Student: The target is a UPF0175 family protein, with this sequence: METVVSCRLDKQVLEFLEKYSDELHTNRGKLLRELVNEGRKMIAIEMYKHGKASIGKAAAIAGMSLSEMMDLLANFGVKSNLDVEDFRESLMNTDKLID

The starting minibinder has this sequence: MSKNEKYVEIAKEVLEEVFGEDASKMSKKEVYDKILEIAKKYGVEIDPNLSGNPISLLFLMLQVALVDNPEAMKKLYKENKDKFEKLFEFVKKQ

Predicted starting complex, target first:
Amino acid sequence: METVVSCRLDKQVLEFLEKYSDELHTNRGKLLRELVNEGRKMIAIEMYKHGKASIGKAAAIAGMSLSEMMDLLANFGVKSNLDVEDFRESLMNTDKLID
Amino acid sequence: MSKNEKYVEIAKEVLEEVFGEDASKMSKKEVYDKILEIAKKYGVEIDPNLSGNPISLLFLMLQVALVDNPEAMKKLYKENKDKFEKLFEFVKKQ
Repeated sequence: METVVSCRLDKQVLEFLEKYSDELHTNRGKLLRELVNEGRKMIAIEMYKHGKASIGKAAAIAGMSLSEMMDLLANFGVKSNLDVEDFRESLMNTDKLID
Repeated sequence: MSKNEKYVEIAKEVLEEVFGEDASKMSKKEVYDKILEIAKKYGVEIDPNLSGNPISLLFLMLQVALVDNPEAMKKLYKENKDKFEKLFEFVKKQ
């Protein structure tokens, strides 16, 4: 379900959206949504890298499946934010999940 | 096979093929190659020119498996504790 959000954009951002929506044969709104979705991926990667998000939470932030998030992290060379001891504990303890 | 089962199956196969009784006989390169081969069998491919090492990939896949299918992964650990500990020692050395 879509909703409307209003925000103020400076002139340079509007010029960028106009130029590249024309070049990509799309419109400003669609391009903006695509850029926001890419930004979600960058935020998810940064939060995972710094231990602020589990892989499950990072996937939710990026709007993708766990498998897709794993592929994204691996392709960016991002290592696990859990060490072996944390993971072993999760395997042994039903109350502690890595997500 | 569901996505939940694919990562558990990858983990099971890696434990059997790489961290079984003959694990000490495999070179580091052979371990890396086998992990990538098994992952590819289940449709998981990482461009070697753009990706981290295969051990990082393996450890990420294990985390996904645990989140997706925690009971299967806990059972796999209980039934293969020695192999899992060999895997953990290998990961620590990377």

All structures and binding effects here are computed predictions, not experimental measurements.

In the first trial, what does L60W do to the binder?

Tutor: It makes a poorer predicted binder. L60, in the binder's third helix, rests against target L73 and S80, whereas the tryptophan variant cannot be placed on the target with confidence. The large ring probably fits badly in a space that suits leucine. The starting design remains the running best.

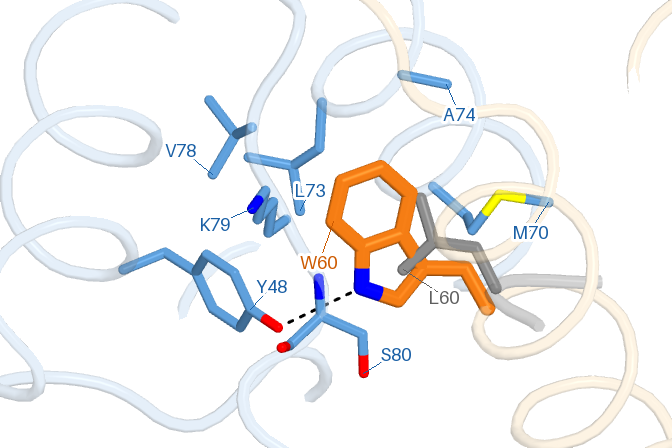
L60W near target L73 and S80, with the old side chain in gray, the new one in orange and target residues in blue. In every panel, a dashed line is a polar contact in that particular model; some don't hold up in repeat predictions, and the text doesn't count them.

Student: What about D68Y, further along that helix?

Tutor: The modelled interaction gets stronger. The binder's aspartate only grazes target L66, while tyrosine lies against it. A short, charged side chain has little to offer a leucine, so the benefit plausibly comes from covering that nonpolar surface with an aromatic ring. D68Y is carried forward.

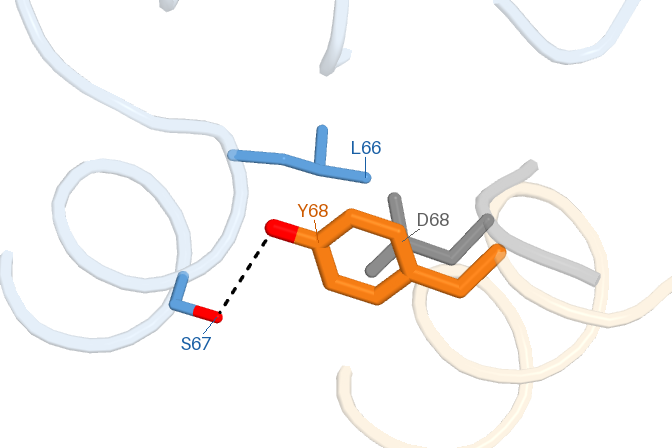
D68Y beside target L66 and S67.

Student: With that tyrosine in place, how does K74Q fare?

Tutor: It is about level with the running best by the score. K74, in the binder's fourth helix, touches target L91. Glutamine keeps that contact, reaches target T94 and hydrogen-bonds to the backbone of target S90. Elsewhere, binder P70 meets target L97, but binder L60 loses target S80 and binder V67 loses target I98. These changes may simply offset each other, and the lysine stays.

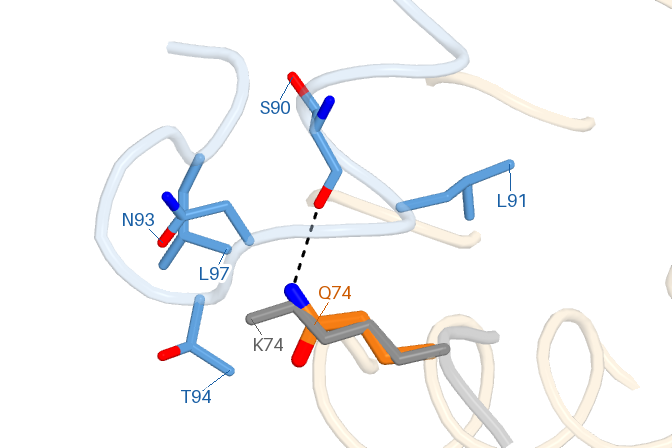
K74Q with target S90, L91, T94 and L97.

Student: What happens with Y7D, in the binder's first helix?

Tutor: That is a large predicted loss. Binder Y7 hydrogen-bonds to target S67 and leans on target M70, and with aspartate no reliable arrangement of the complex emerges. Tyrosine combines a nonpolar ring with a polar tip, and aspartate is probably too short and too polar to stand in for it. Y7 is retained.

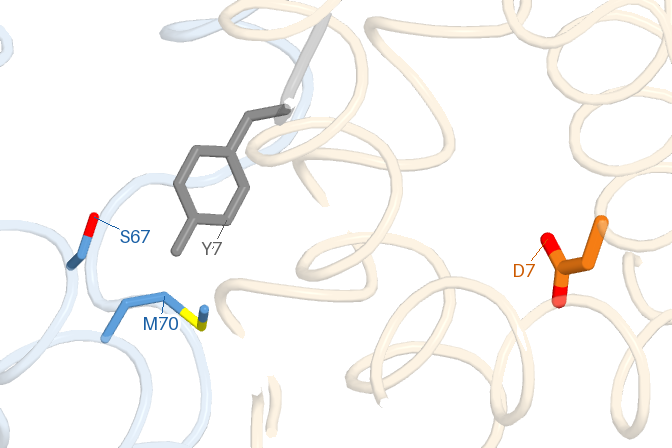
Y7D near target S67 and M70, with the variant laid onto the earlier design's pose.

Student: And V64W, back in the third helix?

Tutor: The variant is far inferior by the score. In the running best, binder V64 nestles against target L66 and M70. With tryptophan, the binder's placement becomes uncertain, so there are no new contacts to trust. Both side chains are hydrophobic, which suggests that size or shape is the difficulty. The substitution is dropped.

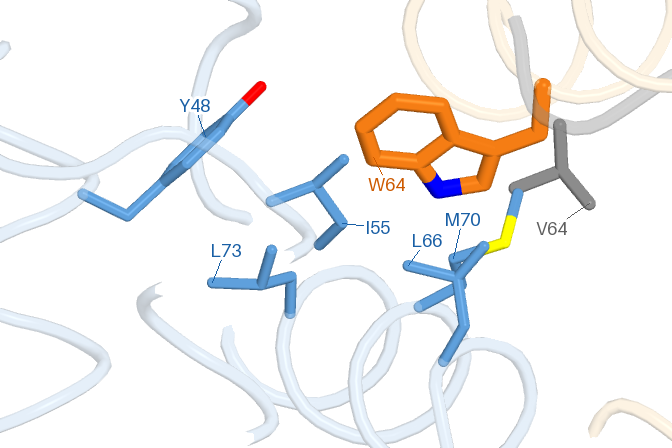
V64W among target Y48, I55, L66, M70 and L73.

Student: How does F59L, in the same helix, compare?

Tutor: It is a better predicted binder. Binder F59 touches target S80, D83, V84 and F87, and of these leucine keeps only S80. Binder V67 also loses target I98. However, target Y48 now contacts binder L60 and hydrogen-bonds with binder Q63. One reading is that the smaller side chain lets its neighbours settle more favorably, even as it gives up contacts of its own. F59L joins D68Y in the running best.

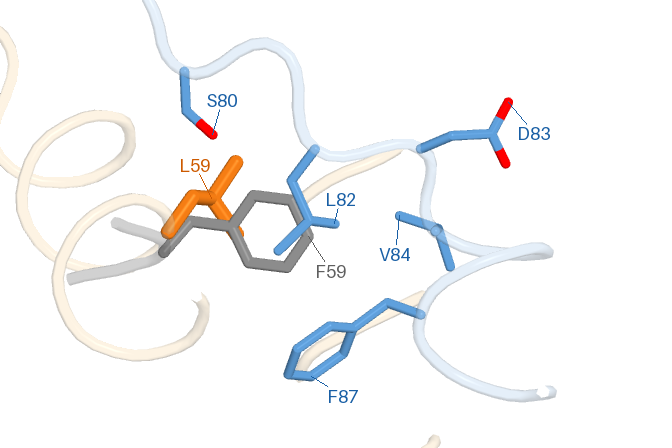
F59L with target S80, D83, V84 and F87.

Student: On that design, what does V64R do?

Tutor: The modelled interaction gets much weaker. Binder V64 sits against target M70 here, and the arginine variant has no dependable docked position. A long, charged side chain is likely hard to accommodate against this nonpolar surface. Together with the tryptophan trial, that points to a need for something compact and hydrophobic, and valine stays.

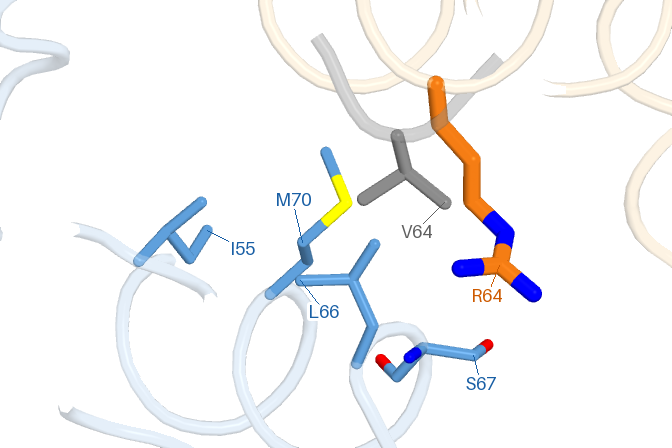
V64R near target I55, L66, S67 and M70.

Student: What comes of S56A, earlier in the third helix?

Tutor: It gives a much poorer predicted binder. Binder S56 touches target K79 and hydrogen-bonds to the backbone of target S80, whereas alanine only skims target V78, K79 and S80. The substitution removes just a hydroxyl group, so that hydrogen bond appears to be an important anchor on the target's loop. Alanine is not adopted.

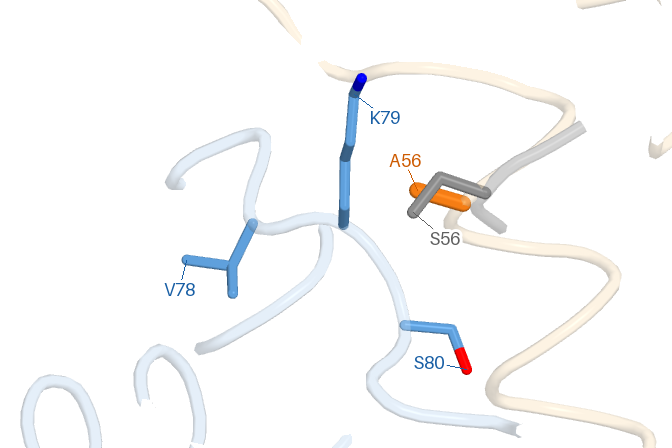
S56A beside target V78, K79 and S80.

Student: What is the result of L62E?

Tutor: A predicted loss, so the running best stands. L62, in the binder's third helix, contacts target F87, and so does glutamate. Contacts even appear elsewhere: binder K3, I46 and Q63 lie against target S67, A74 and Y48, respectively. The contacts alone do not explain the result. Possibly it is costly to strip water from a carboxylate beside a phenyl ring that offers no compensating charge.

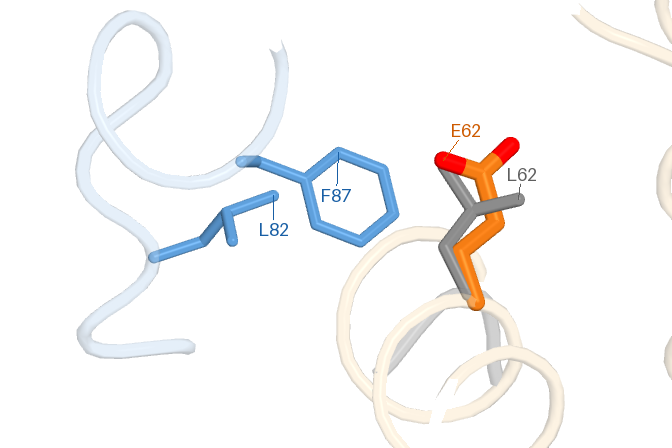
L62E with target L82 and F87.

Student: How does L60K turn out?

Tutor: By the score, it is far inferior. Binder L60 is by now surrounded by target Y48, M70, L73, A74 and S80, and the lysine variant yields no trustworthy complex. Lysine would presumably bring an unpaired charge into a largely nonpolar site. Leucine is kept, and seems to suit the site in both size and chemistry, given how tryptophan fares there.

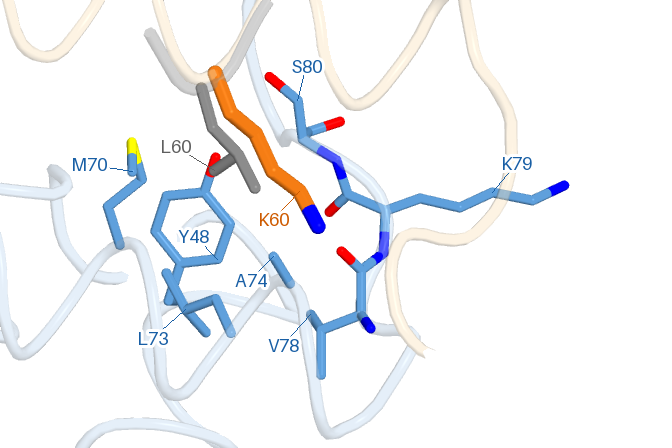
L60K among target Y48, M70, L73, A74 and S80, with the variant superimposed on the earlier design's pose.

Student: And Q63A, one helical turn further on?

Tutor: The modelled interaction weakens. Binder Q63 hydrogen-bonds to target Y48, S80 and N81 and touches target L82, while alanine retains only the L82 contact. Binder L60 also loses target Y48 and binder K92 loses target V84, although binder K74 gains target T94. The missing hydrogen bonds are the likeliest cause, since a methyl group cannot form them. Glutamine stays.

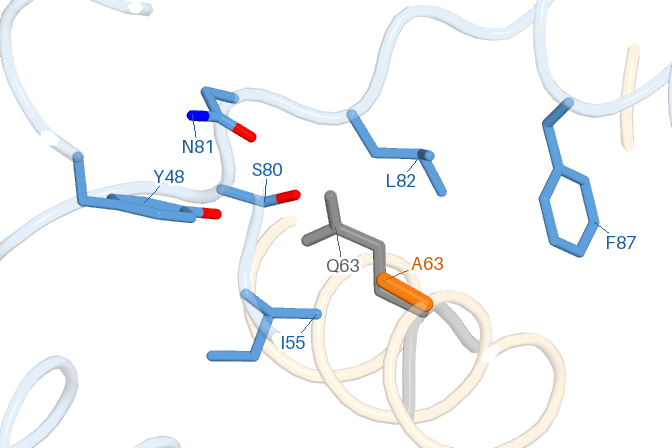
Q63A with target Y48, S80, N81 and L82.

Student: What does S56N do?

Tutor: It brings a predicted gain. Like serine, the binder's asparagine touches target K79 and hydrogen-bonds to the backbone of target S80, but it also bonds to the backbone of target V78. Its amide reaches further and has separate donor and acceptor groups, which probably suits the exposed backbone of a loop. That also fits the result with alanine, whose side chain has neither. The running best now carries S56N+F59L+D68Y.

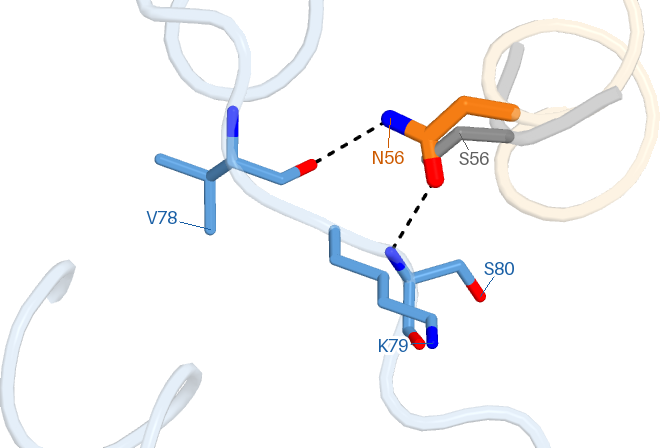
S56N beside target V78, K79 and S80.

Student: From there, how does F88R in the binder's fourth helix fare?

Tutor: It is a poorer predicted binder. Binder F88 spans target V84, F87 and R88, whereas arginine keeps only V84. The salt bridge from binder E85 to target R88 disappears, as do the contact of binder L59 with target L82 and the hydrogen bond from binder Q63 to target N81. Binder M73 and F84 pick up target F87, and binder Y77 picks up target R88, apparently without making up the difference. Losing the ring and placing a positive charge near target R88 may both contribute. Phenylalanine is retained.

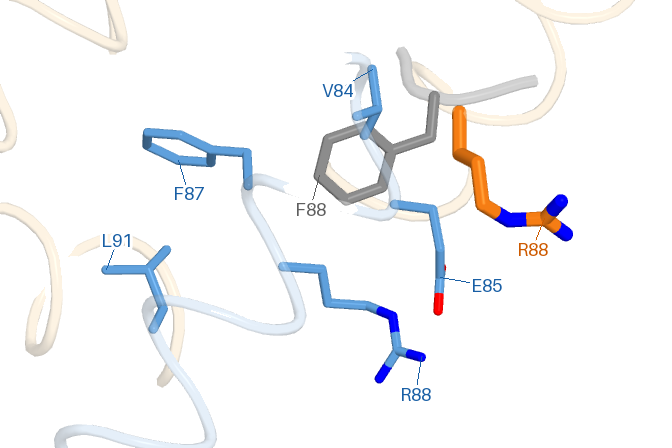
F88R with target V84, F87 and R88.

Student: What about L59E?

Tutor: Predicted binding is essentially unchanged. Binder L59 now touches target S80 and L82. Glutamate keeps those contacts and adds a hydrogen bond to S80. Meanwhile binder K74 gains target N93, and binder Q63 loses its hydrogen bond to target N81, so the exchange may be roughly even. Binder position 59 appears to tolerate a charge more readily than 60 or 62, but leucine remains in the running best.

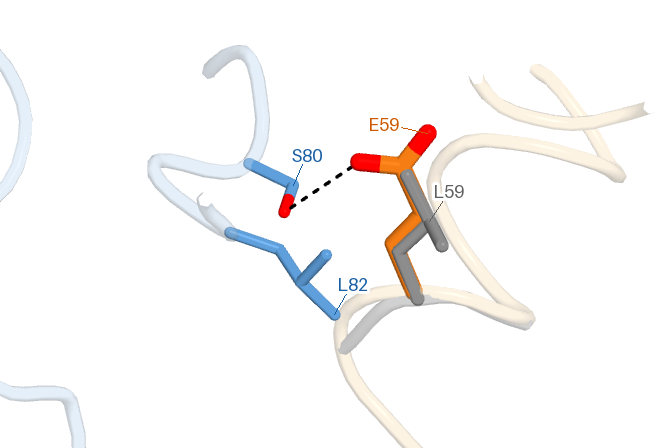
L59E next to target S80 and L82.

Student: What happens with K92A, near the binder's C-terminus?

Tutor: There is no clear predicted gain or loss. K92, in the binder's fourth helix, touches target V84 and forms a salt bridge with target E85, but it also lies near the positive charge of target R88. Alanine makes no lasting contact. Removing an attraction and a repulsion together may leave little net effect. The substitution is not carried forward.

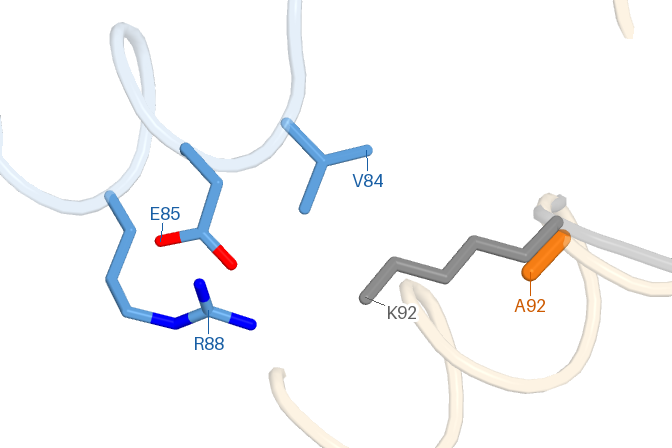
K92A with target V84, E85 and R88.

Student: And S51T, in a loop of the binder?

Tutor: The modelled interaction stays about as strong. Binder S51 only brushes target A74 and N75, and threonine has no persistent contact with the target. A conservative substitution at the edge of the interface probably has little to disturb. Serine stays.

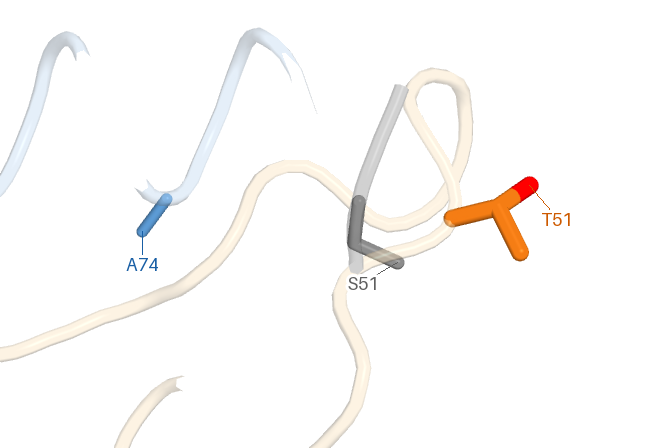
S51T near target A74.

Student: Which design is best overall?

Tutor: The one with S56N+F59L+D68Y. It is far superior to the start by the score, and its interface is predicted with confidence. Its sequence is: MSKNEKYVEIAKEVLEEVFGEDASKMSKKEVYDKILEIAKKYGVEIDPNLSGNPINLLLLMLQVALVYNPEAMKKLYKENKDKFEKLFEFVKKQ

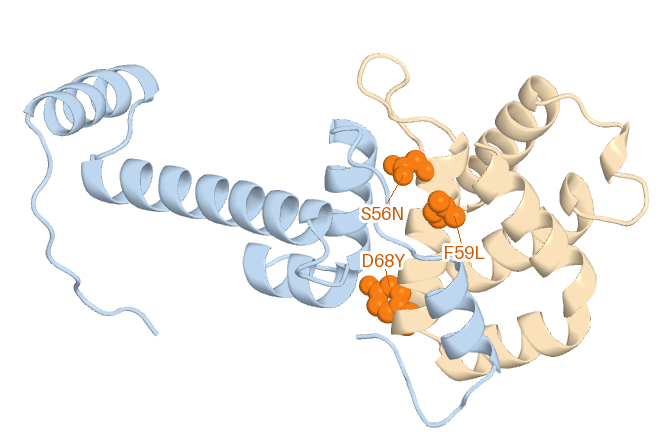
The whole final complex, with the target in pale blue, the binder in pale orange and the side chains from S56N+F59L+D68Y as orange spheres.

Student: So what does this target want from a binder?

Tutor: The predictions favor a third helix that pairs well-fitted hydrophobic side chains with precisely placed polar ones. On the hydrophobic side, binder L60 sits among target Y48, L73 and A74, binder V64 meets target M70, binder L62 meets target F87, and binder Y68 covers target L66. On the polar side, amides are favored: binder N56 bonds to the backbone of target V78 and S80, and binder Q63 to target Y48, S80 and N81.

Aromatic residues on the other helices support this core, with binder Y7 at target S67 and M70, and binder F88 across target V84, F87 and R88. At binder position 59, leucine is preferred to phenylalanine, and glutamate does about as well as leucine. Binder positions 51, 74 and 92 tolerate the substitutions tried.

The predictions argue against tryptophan at binder positions 60 and 64, against the charged replacements tried at 7, 60, 62, 64 and 88, and against removing the hydrogen-bonding groups at 56 and 63.